The surface that the binder covered on its target, a nucleotidyltransferase domain-containing protein from Cytophagales, ran along a largely hydrophobic helical face, across a neighbouring strand and out to an acidic loop. The binder, a 94-residue minibinder, laid a four-stranded sheet against it. All structures and binding effects here were predicted by computation, and none is an experimental finding.

Target sequence: MTSLQQITSEFKQSMLRLYGDQLAQVILYGSYARGDYNAESDVDLAVVLHIERVERWREVERIAPVVVDLSVKYNCLISPIVLEASRLNGSQNLFIRHVRQEGIAL

Starting binder sequence: QEYDGLIVFARDRKNPNFAMDATFSKDGKVVPLKGPDPSNSEKIAQDLYKLYERVLKKHGGKLTAEAVEEFADALRKFFAKRGLTDLKIKFIAQ

Here is the predicted structure of the unmutated complex.
Amino acid sequence: MTSLQQITSEFKQSMLRLYGDQLAQVILYGSYARGDYNAESDVDLAVVLHIERVERWREVERIAPVVVDLSVKYNCLISPIVLEASRLNGSQNLFIRHVRQEGIAL
Amino acid sequence: QEYDGLIVFARDRKNPNFAMDATFSKDGKVVPLKGPDPSNSEKIAQDLYKLYERVLKKHGGKLTAEAVEEFADALRKFFAKRGLTDLKIKFIAQ
Repeated sequence: MTSLQQITSEFKQSMLRLYGDQLAQVILYGSYARGDYNAESDVDLAVVLHIERVERWREVERIAPVVVDLSVKYNCLISPIVLEASRLNGSQNLFIRHVRQEGIAL
Repeated sequence: QEYDGLIVFARDRKNPNFAMDATFSKDGKVVPLKGPDPSNSEKIAQDLYKLYERVLKKHGGKLTAEAVEEFADALRKFFAKRGLTDLKIKFIAQ
């Protein structure tokens, strides 16, 4: 799958430019990570940061221009979330548990 | 369940040049979007925030699951009037 590889590579490179050393990893999760995707599947991404306390709304705002550009370029819905590295490992939140259990580090 | 804000990802299956990644909260809105007419994006952002506020007010200022569903219906109508009639929307409420 070259389009998924292109989307995730371009997204990760954009995150590296935005965050530099603050970027811990980018994780693919959801149907593409599980392998049960179809042509209508969203590209679910998690941006994990080396920041003790992420102000989620600010980071989503910062990332959003990249999201809309790539969504149009590849004609798919790209839906990243942002979280702290410490929350990835410790949180009991159901959503974060899915990311932890099925996610693929890019 | 009461949320602090809402992230909205939107595409339209008939308008592949359209994408939106919007955020709405009590503190304001950010509405990055592409196509079909980018020259109106600030007006669209203002109108969408008014719509968000109107829905919230109907729900006592609380962003509940019911408020999110009503906002989703309102968004579909809003964009349908603007030629985006096959909307694919994803919400993240936080």

Each step mutated the incumbent, the best design so far, and was compared with it. Every mutated residue belonged to the binder.

In step 1, with tyrosine in place of Thr23 and histidine in place of Lys88, the binder was predicted to underperform the incumbent by a wide margin. Thr23, on the second strand, had rested on the target's Trp57. Lys88, on the fourth, had formed salt bridges with the target's Glu40 and Asp42, hydrogen-bonded to the Glu40 backbone and touched Leu77. Histidine is shorter and mostly uncharged, so it may have failed to hold that loop, but the variant had no reliable pose and neither mutation was isolated.

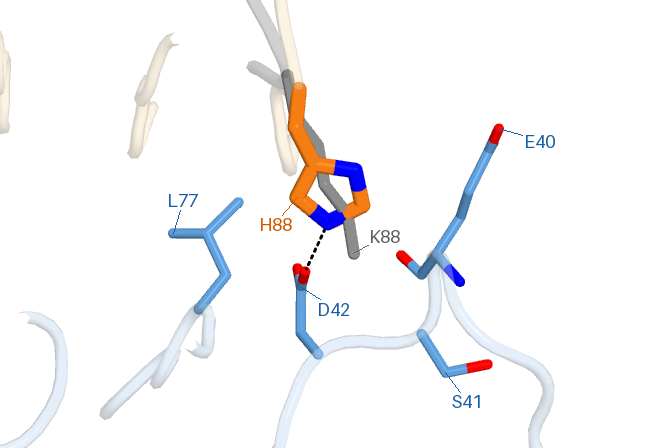
Histidine in place of Lys88 near the target's Glu40, Asp42 and Leu77, with the old side chain gray, the new one orange and target residues blue. The close-ups each come from a single predicted structure, whose polar contacts are dashed; the text follows the consensus of the predictions, so the two can differ.

In step 2, threonine in place of Lys90 was, by prediction, a strongly affinity-reducing change. This fourth-strand lysine had bridged the target's Asp42 and Asp44, hydrogen-bonded to Ser79 and lain against Leu77. No dependable pose emerged, presumably because a short, neutral side chain could neither reach the aspartates nor balance their charge.

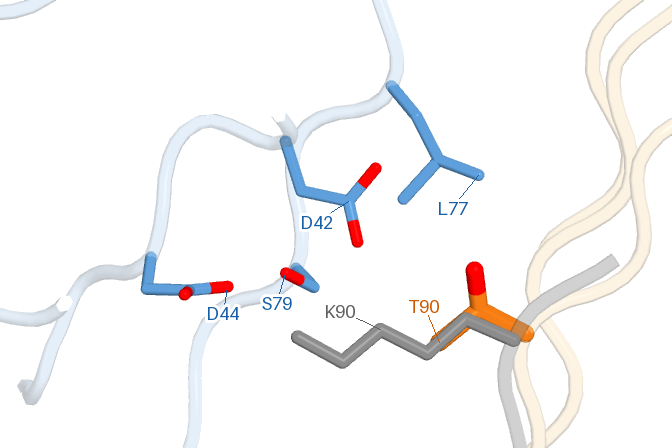
Threonine in place of Lys90, laid onto the earlier pose, with the target's Asp42, Asp44, Leu77 and Ser79.

Step 3 put tyrosine in place of Phe9 and methionine in place of Lys90, and the target was expected to be bound far worse. Phe9, on the first strand, had nestled against the target's Val67 and the stretch from Leu77 to Pro80. Methionine kept roughly the reach of lysine without its charge, which could have been enough to explain the loss. With the complex uncertain, the tyrosine's part was unknown.

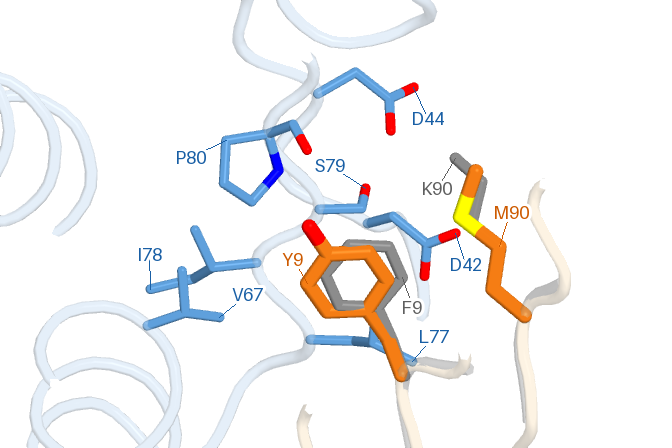
Tyrosine in place of Phe9 and methionine in place of Lys90, laid onto the earlier pose, with the target's Asp42, Asp44, Val67 and Leu77 to Pro80.

For step 4, phenylalanine in place of Asp21 and aspartate in place of Lys88, the computed call was much worse. Asp21, on the second strand, had touched the target's Ala64 and Val67. The binder could not be placed with confidence. An aspartate at 88 would probably have been repelled by the target's Glu40 and Asp42, masking whatever the phenylalanine did.

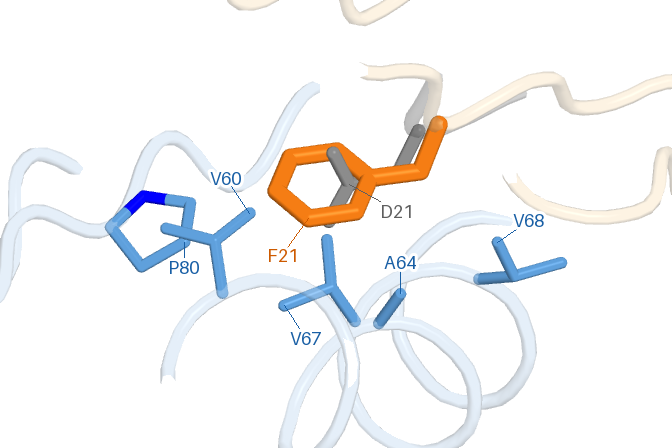
Phenylalanine in place of Asp21, near the target's Val60, Ala64, Val67, Val68 and Pro80.

In step 5, valine in place of Ile7 and aspartate in place of Asn17 left a much weaker predicted binder. Ile7, on the first strand, had leaned on the target's Trp57 and Val60, while Asn17, in a loop, only grazed Val72. The pose was again unreliable, and those contacts did not explain so large a loss from such modest mutations.

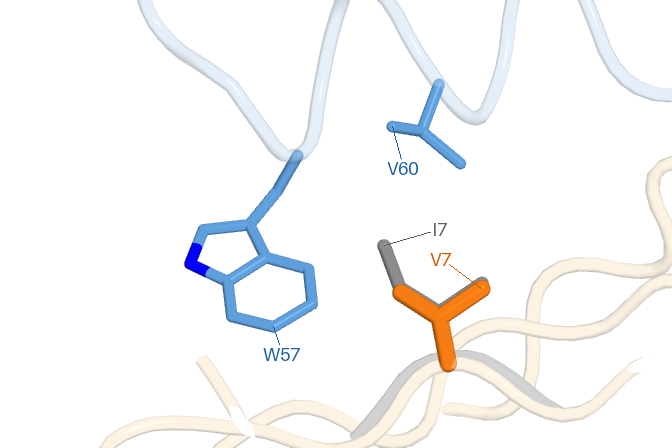
Valine in place of Ile7, laid onto the earlier pose, with the target's Trp57 and Val60.

After step 6 put isoleucine in place of Thr23 and phenylalanine in place of Gln94, the binder showed a loss in modelled affinity. Ile23 kept the target's Trp57 and added Glu61 and Ala64. Phe94, ending the fourth strand, kept Arg56 and Trp57 and added Val60. The binder sat differently, however, so the new contacts may have belonged to a poorer overall fit.

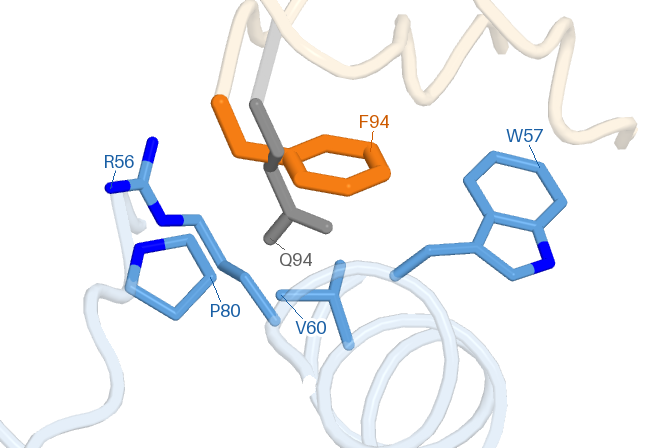
Phenylalanine in place of Gln94, with the old binder laid onto the new pose, near the target's Arg56, Trp57 and Val60.

In step 7, with histidine in place of Phe9 and arginine in place of Lys90, the binder was predicted to fall far short of the incumbent. No trustworthy complex was obtained. Histidine brought polarity to the largely hydrophobic seat of Phe9, and arginine, though still positive, offered the target's aspartates a bulkier, differently shaped tip. Either could have been responsible.

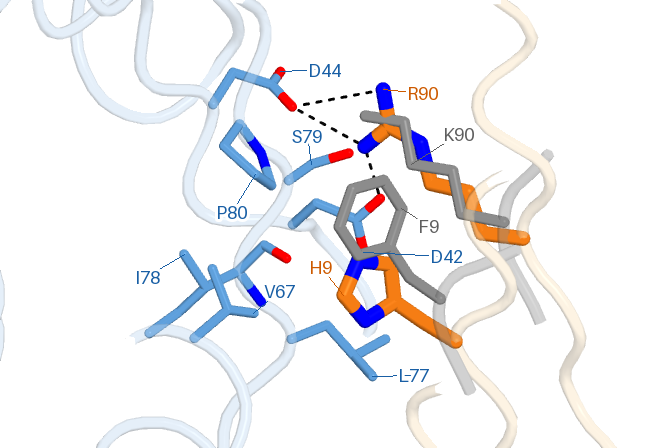
Histidine in place of Phe9 and arginine in place of Lys90, with the target's Asp42, Asp44, Val67 and Leu77 to Pro80.

In step 8, glutamine in place of Arg11 with tyrosine in place of Lys90 sharply reduced the computed affinity. Arg11, on the first strand, had hydrogen-bonded to the target's Asn75 and to the backbone of Ser71 and Cys76. The shorter glutamine might have missed these partners, but the pose was undetermined, and losing Lys90 had already proved costly alone.

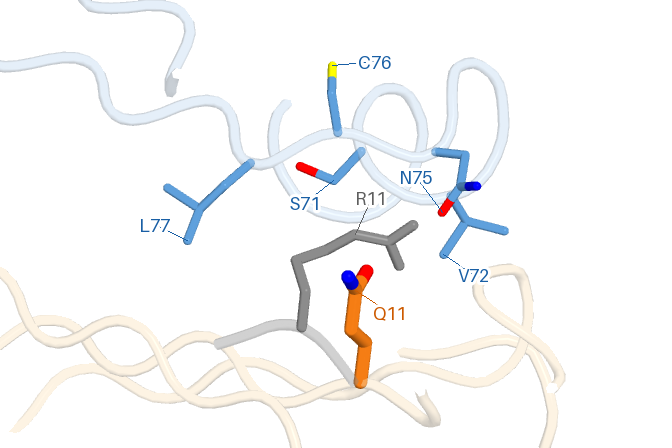
Glutamine in place of Arg11, laid onto the earlier pose, with the target's Ser71, Asn75, Cys76 and Leu77.

Step 9 put methionine in place of Asp21 and phenylalanine in place of Thr23, and the target was expected to be bound better. Met21 kept the target's Ala64 and Val67 and extended to Val60 and Ile63. Phe23 covered Arg56 and Val60 as well as Trp57. Elsewhere, the binder's Ile92 met the target's Ile81, while Ile7 and Gln94 let go of Trp57.

Replacing a charge and a small polar group with larger nonpolar side chains plausibly suited this greasy helix, although the credit could not be divided between them. The double mutant became the incumbent.

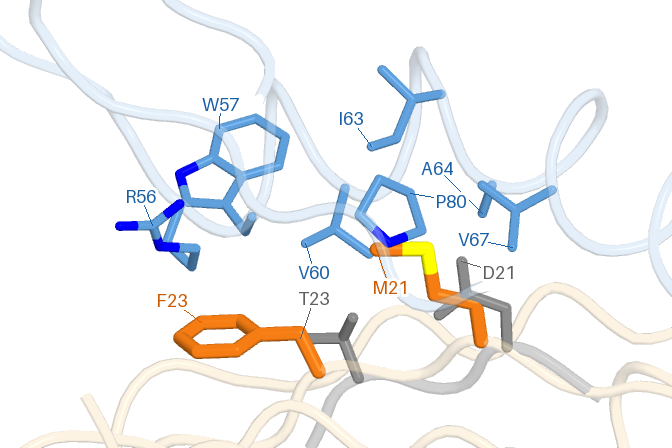
Methionine in place of Asp21 and phenylalanine in place of Thr23, with the target's Arg56, Trp57, Val60, Ile63, Ala64 and Val67.

For step 10, tyrosine in place of Pro32, the predicted call was better. On the third strand, proline had touched only the target's Ala64, whereas tyrosine also lay over Pro65 and Val68. The gain could have come from that coverage or from removing proline, which lacks a backbone NH and fits awkwardly in many strands. Tyr32 joined Met21 and Phe23 in the incumbent.

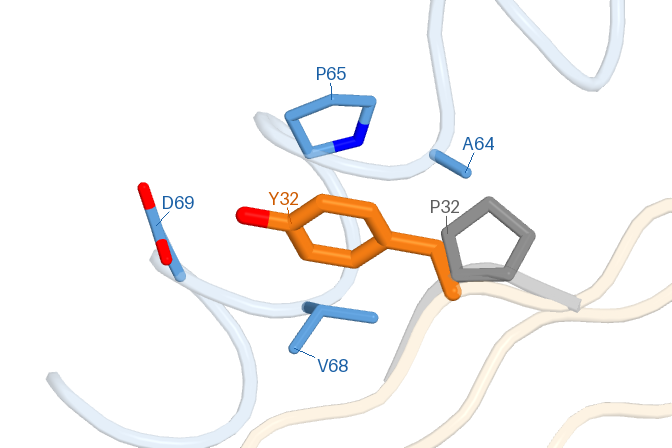
Tyrosine in place of Pro32, with the target's Ala64, Pro65, Val68 and Asp69.

In step 11, tryptophan in place of Tyr32 left an equally good binder by prediction. The larger ring met the same Ala64, Pro65 and Val68 of the target, so its extra bulk apparently found nothing more to do. Tyrosine stayed.

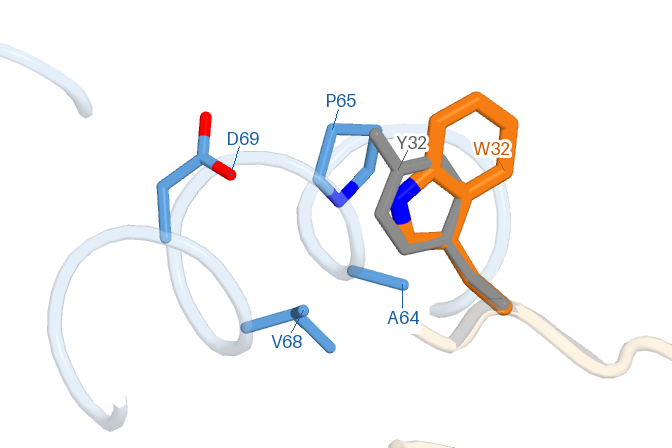
Tryptophan in place of Tyr32, with the target's Ala64, Pro65, Val68 and Asp69.

After step 12 put aspartate in place of Ser25 and asparagine in place of Lys29, modelled affinity was on a par with the incumbent's. Ser25, on the second strand, had made no lasting contact, and Asp25 gained a hydrogen bond to the target's Trp57. Position 29, on the third strand, only brushed Trp57 either way, and the binder's Val30 lost the target's Val60. A hydrogen bond at the rim competes with water and may have added little. Neither mutation was kept.

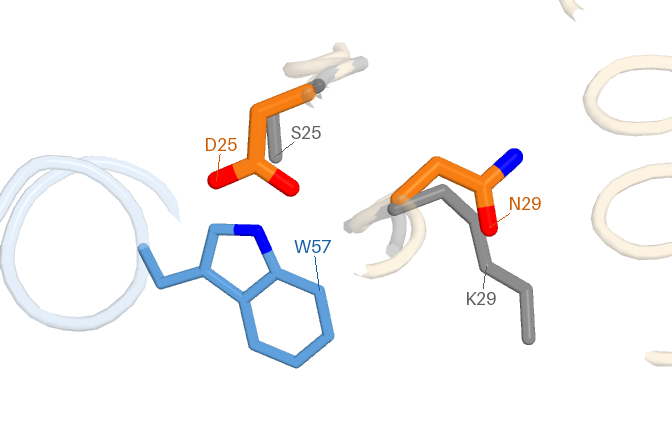
Aspartate in place of Ser25 and asparagine in place of Lys29, near the target's Trp57.

In step 13, with valine in place of Ala19 and phenylalanine in place of Met20, the binder was predicted to underperform the incumbent. On the second strand, Val19 reached beyond the target's Val68 to Ser71 and Val72, while position 20 still scarcely touched Val68. The binder's Lys88 and Lys90 both lost the target's Leu77, suggesting that added bulk at one position or both had disturbed the sheet's seating.

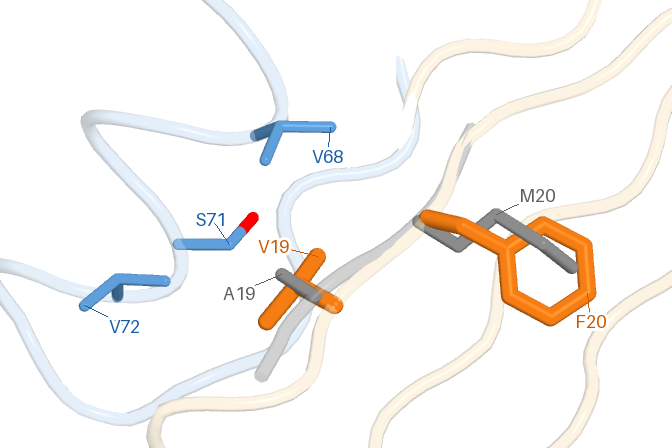
Valine in place of Ala19 and phenylalanine in place of Met20, with the target's Val68, Ser71 and Val72.

In step 14, lysine in place of Pro16 caused a large drop in computed affinity. This loop proline had only skimmed the target's Val72 and Asn75, and lysine skimmed just Asn75. Yet the binder shifted, and its Phe9 left the target's Val67, Ser79 and Pro80 for Ser71, Asn75 and Cys76. The rigid proline had probably mattered by shaping the loop.

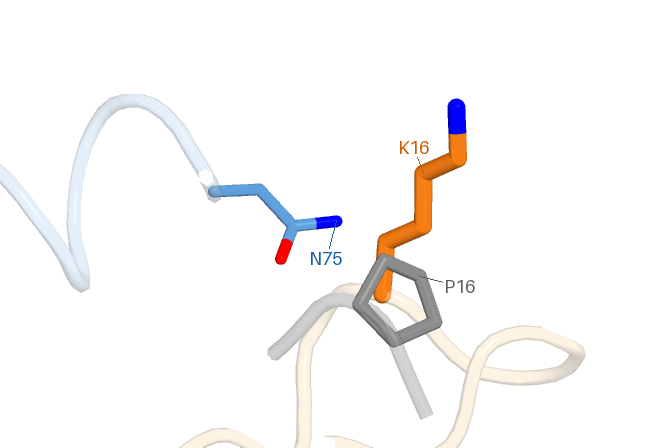
Lysine in place of Pro16, with the old binder laid onto the new pose, near the target's Asn75.

Following step 15, alanine in place of Tyr32, the target was expected to be bound about as well as before. Alanine kept the target's Ala64 and Val68 but lost Pro65, and the binder's Lys34 gained packing against the target's Asp69. Since alanine, tyrosine and tryptophan fared alike, the gain in step 10 more likely came from removing proline, or from reaching Val68, than from an aromatic ring. The incumbent was unchanged.

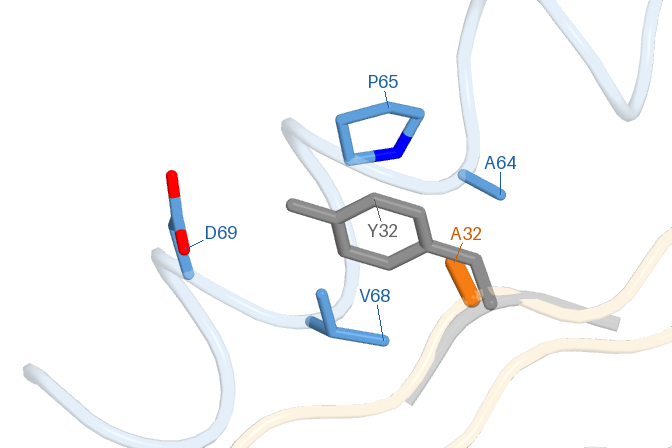
Alanine in place of Tyr32, with the target's Ala64, Pro65, Val68 and Asp69.

For step 16, tyrosine in place of Phe9 and arginine in place of Lys88, the computed call was no real difference. Tyr9 gave up the target's Val67 and Ile78 but hydrogen-bonded to the Pro80 backbone. Arg88 preserved the salt bridge to Asp42 and the hydrogen bond to the Glu40 backbone. This tolerance of Tyr9 pointed to Met90 as the likelier cause in step 3, though the surrounding design had changed. The pair was not retained.

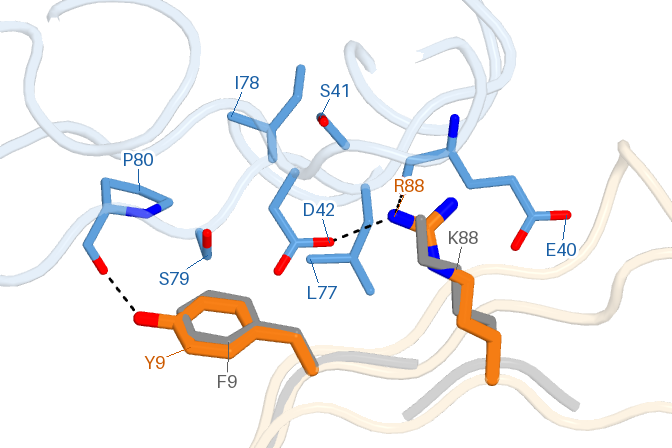
Tyrosine in place of Phe9 and arginine in place of Lys88, with the target's Glu40, Asp42 and Leu77 to Pro80.

In step 17, phenylalanine in place of Ala22 left a weaker predicted binder. The second-strand alanine had hardly touched the target's Val60, the ring made no steady target contact, and the binder's Lys90 lost its hydrogen bond to the target's Ser79. Side chains alternate faces along a strand, so between Met21 and Phe23 the ring probably pointed into the binder and strained its packing.

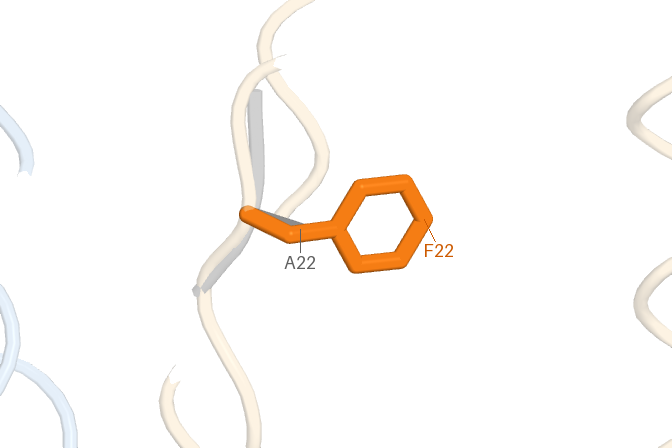
Phenylalanine in place of Ala22, with no target residue close enough to be drawn.

After step 18, tyrosine in place of Phe23, modelled affinity stayed level with the incumbent's. The ring still covered the target's Arg56, Trp57 and Val60, although the binder's Gln94 lost its packing on Arg56. The tolerated hydroxyl hinted that His88 had been the trouble in step 1, albeit in a different background. Phenylalanine stayed.

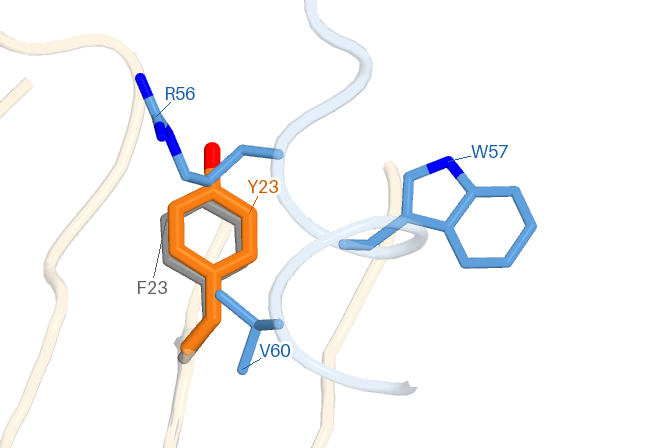
Tyrosine in place of Phe23, with the target's Arg56, Trp57 and Val60.

The best design overall was therefore that of step 10, carrying Met21, Phe23 and Tyr32. It had a confidently modelled interface and was predicted to bind far better than the starting design.

Final binder sequence: QEYDGLIVFARDRKNPNFAMMAFFSKDGKVVYLKGPDPSNSEKIAQDLYKLYERVLKKHGGKLTAEAVEEFADALRKFFAKRGLTDLKIKFIAQ

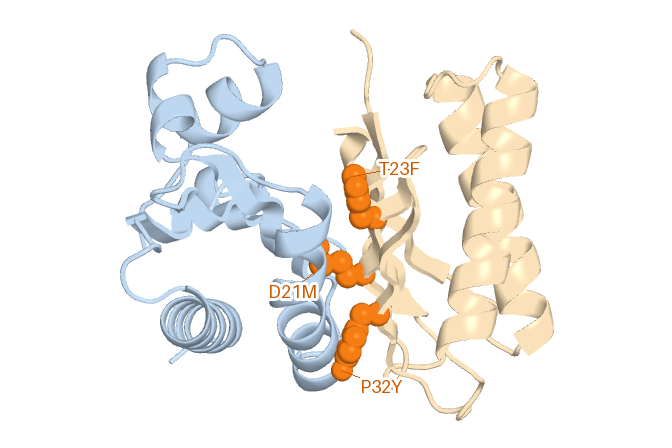
The final complex, with the target pale blue, the binder pale orange and the side chains that differ from the start as orange spheres.

Against the target's helical face from Arg56 to Val67, the predictions favored a flexible hydrophobic side chain at binder position 21 together with an aromatic ring at 23. Position 32, over the target's Ala64 and Val68, accepted small and large residues alike, all preferred to proline. Position 9 suited phenylalanine, and apparently tyrosine, against the target's Leu77 to Pro80.

At the target's acidic end, the predictions favored positive charge: lysine at 90 for Asp42 and Asp44, and lysine or arginine at 88 for Glu40 and Asp42. Every variant lacking Lys90 fared far worse, though only threonine was tested alone. The binder's Arg11, Arg13 and Lys34 supplied further polar links to the target's Asn75, Glu40 and Asp69, respectively, but their worth was never isolated.

The predictions argued against neutral or negative side chains facing the acidic patch, against replacing Pro16 with lysine, and against added bulk at 22 or at 19 and 20 together. They favored new contacts only where the binder's sheet stayed well seated on the target.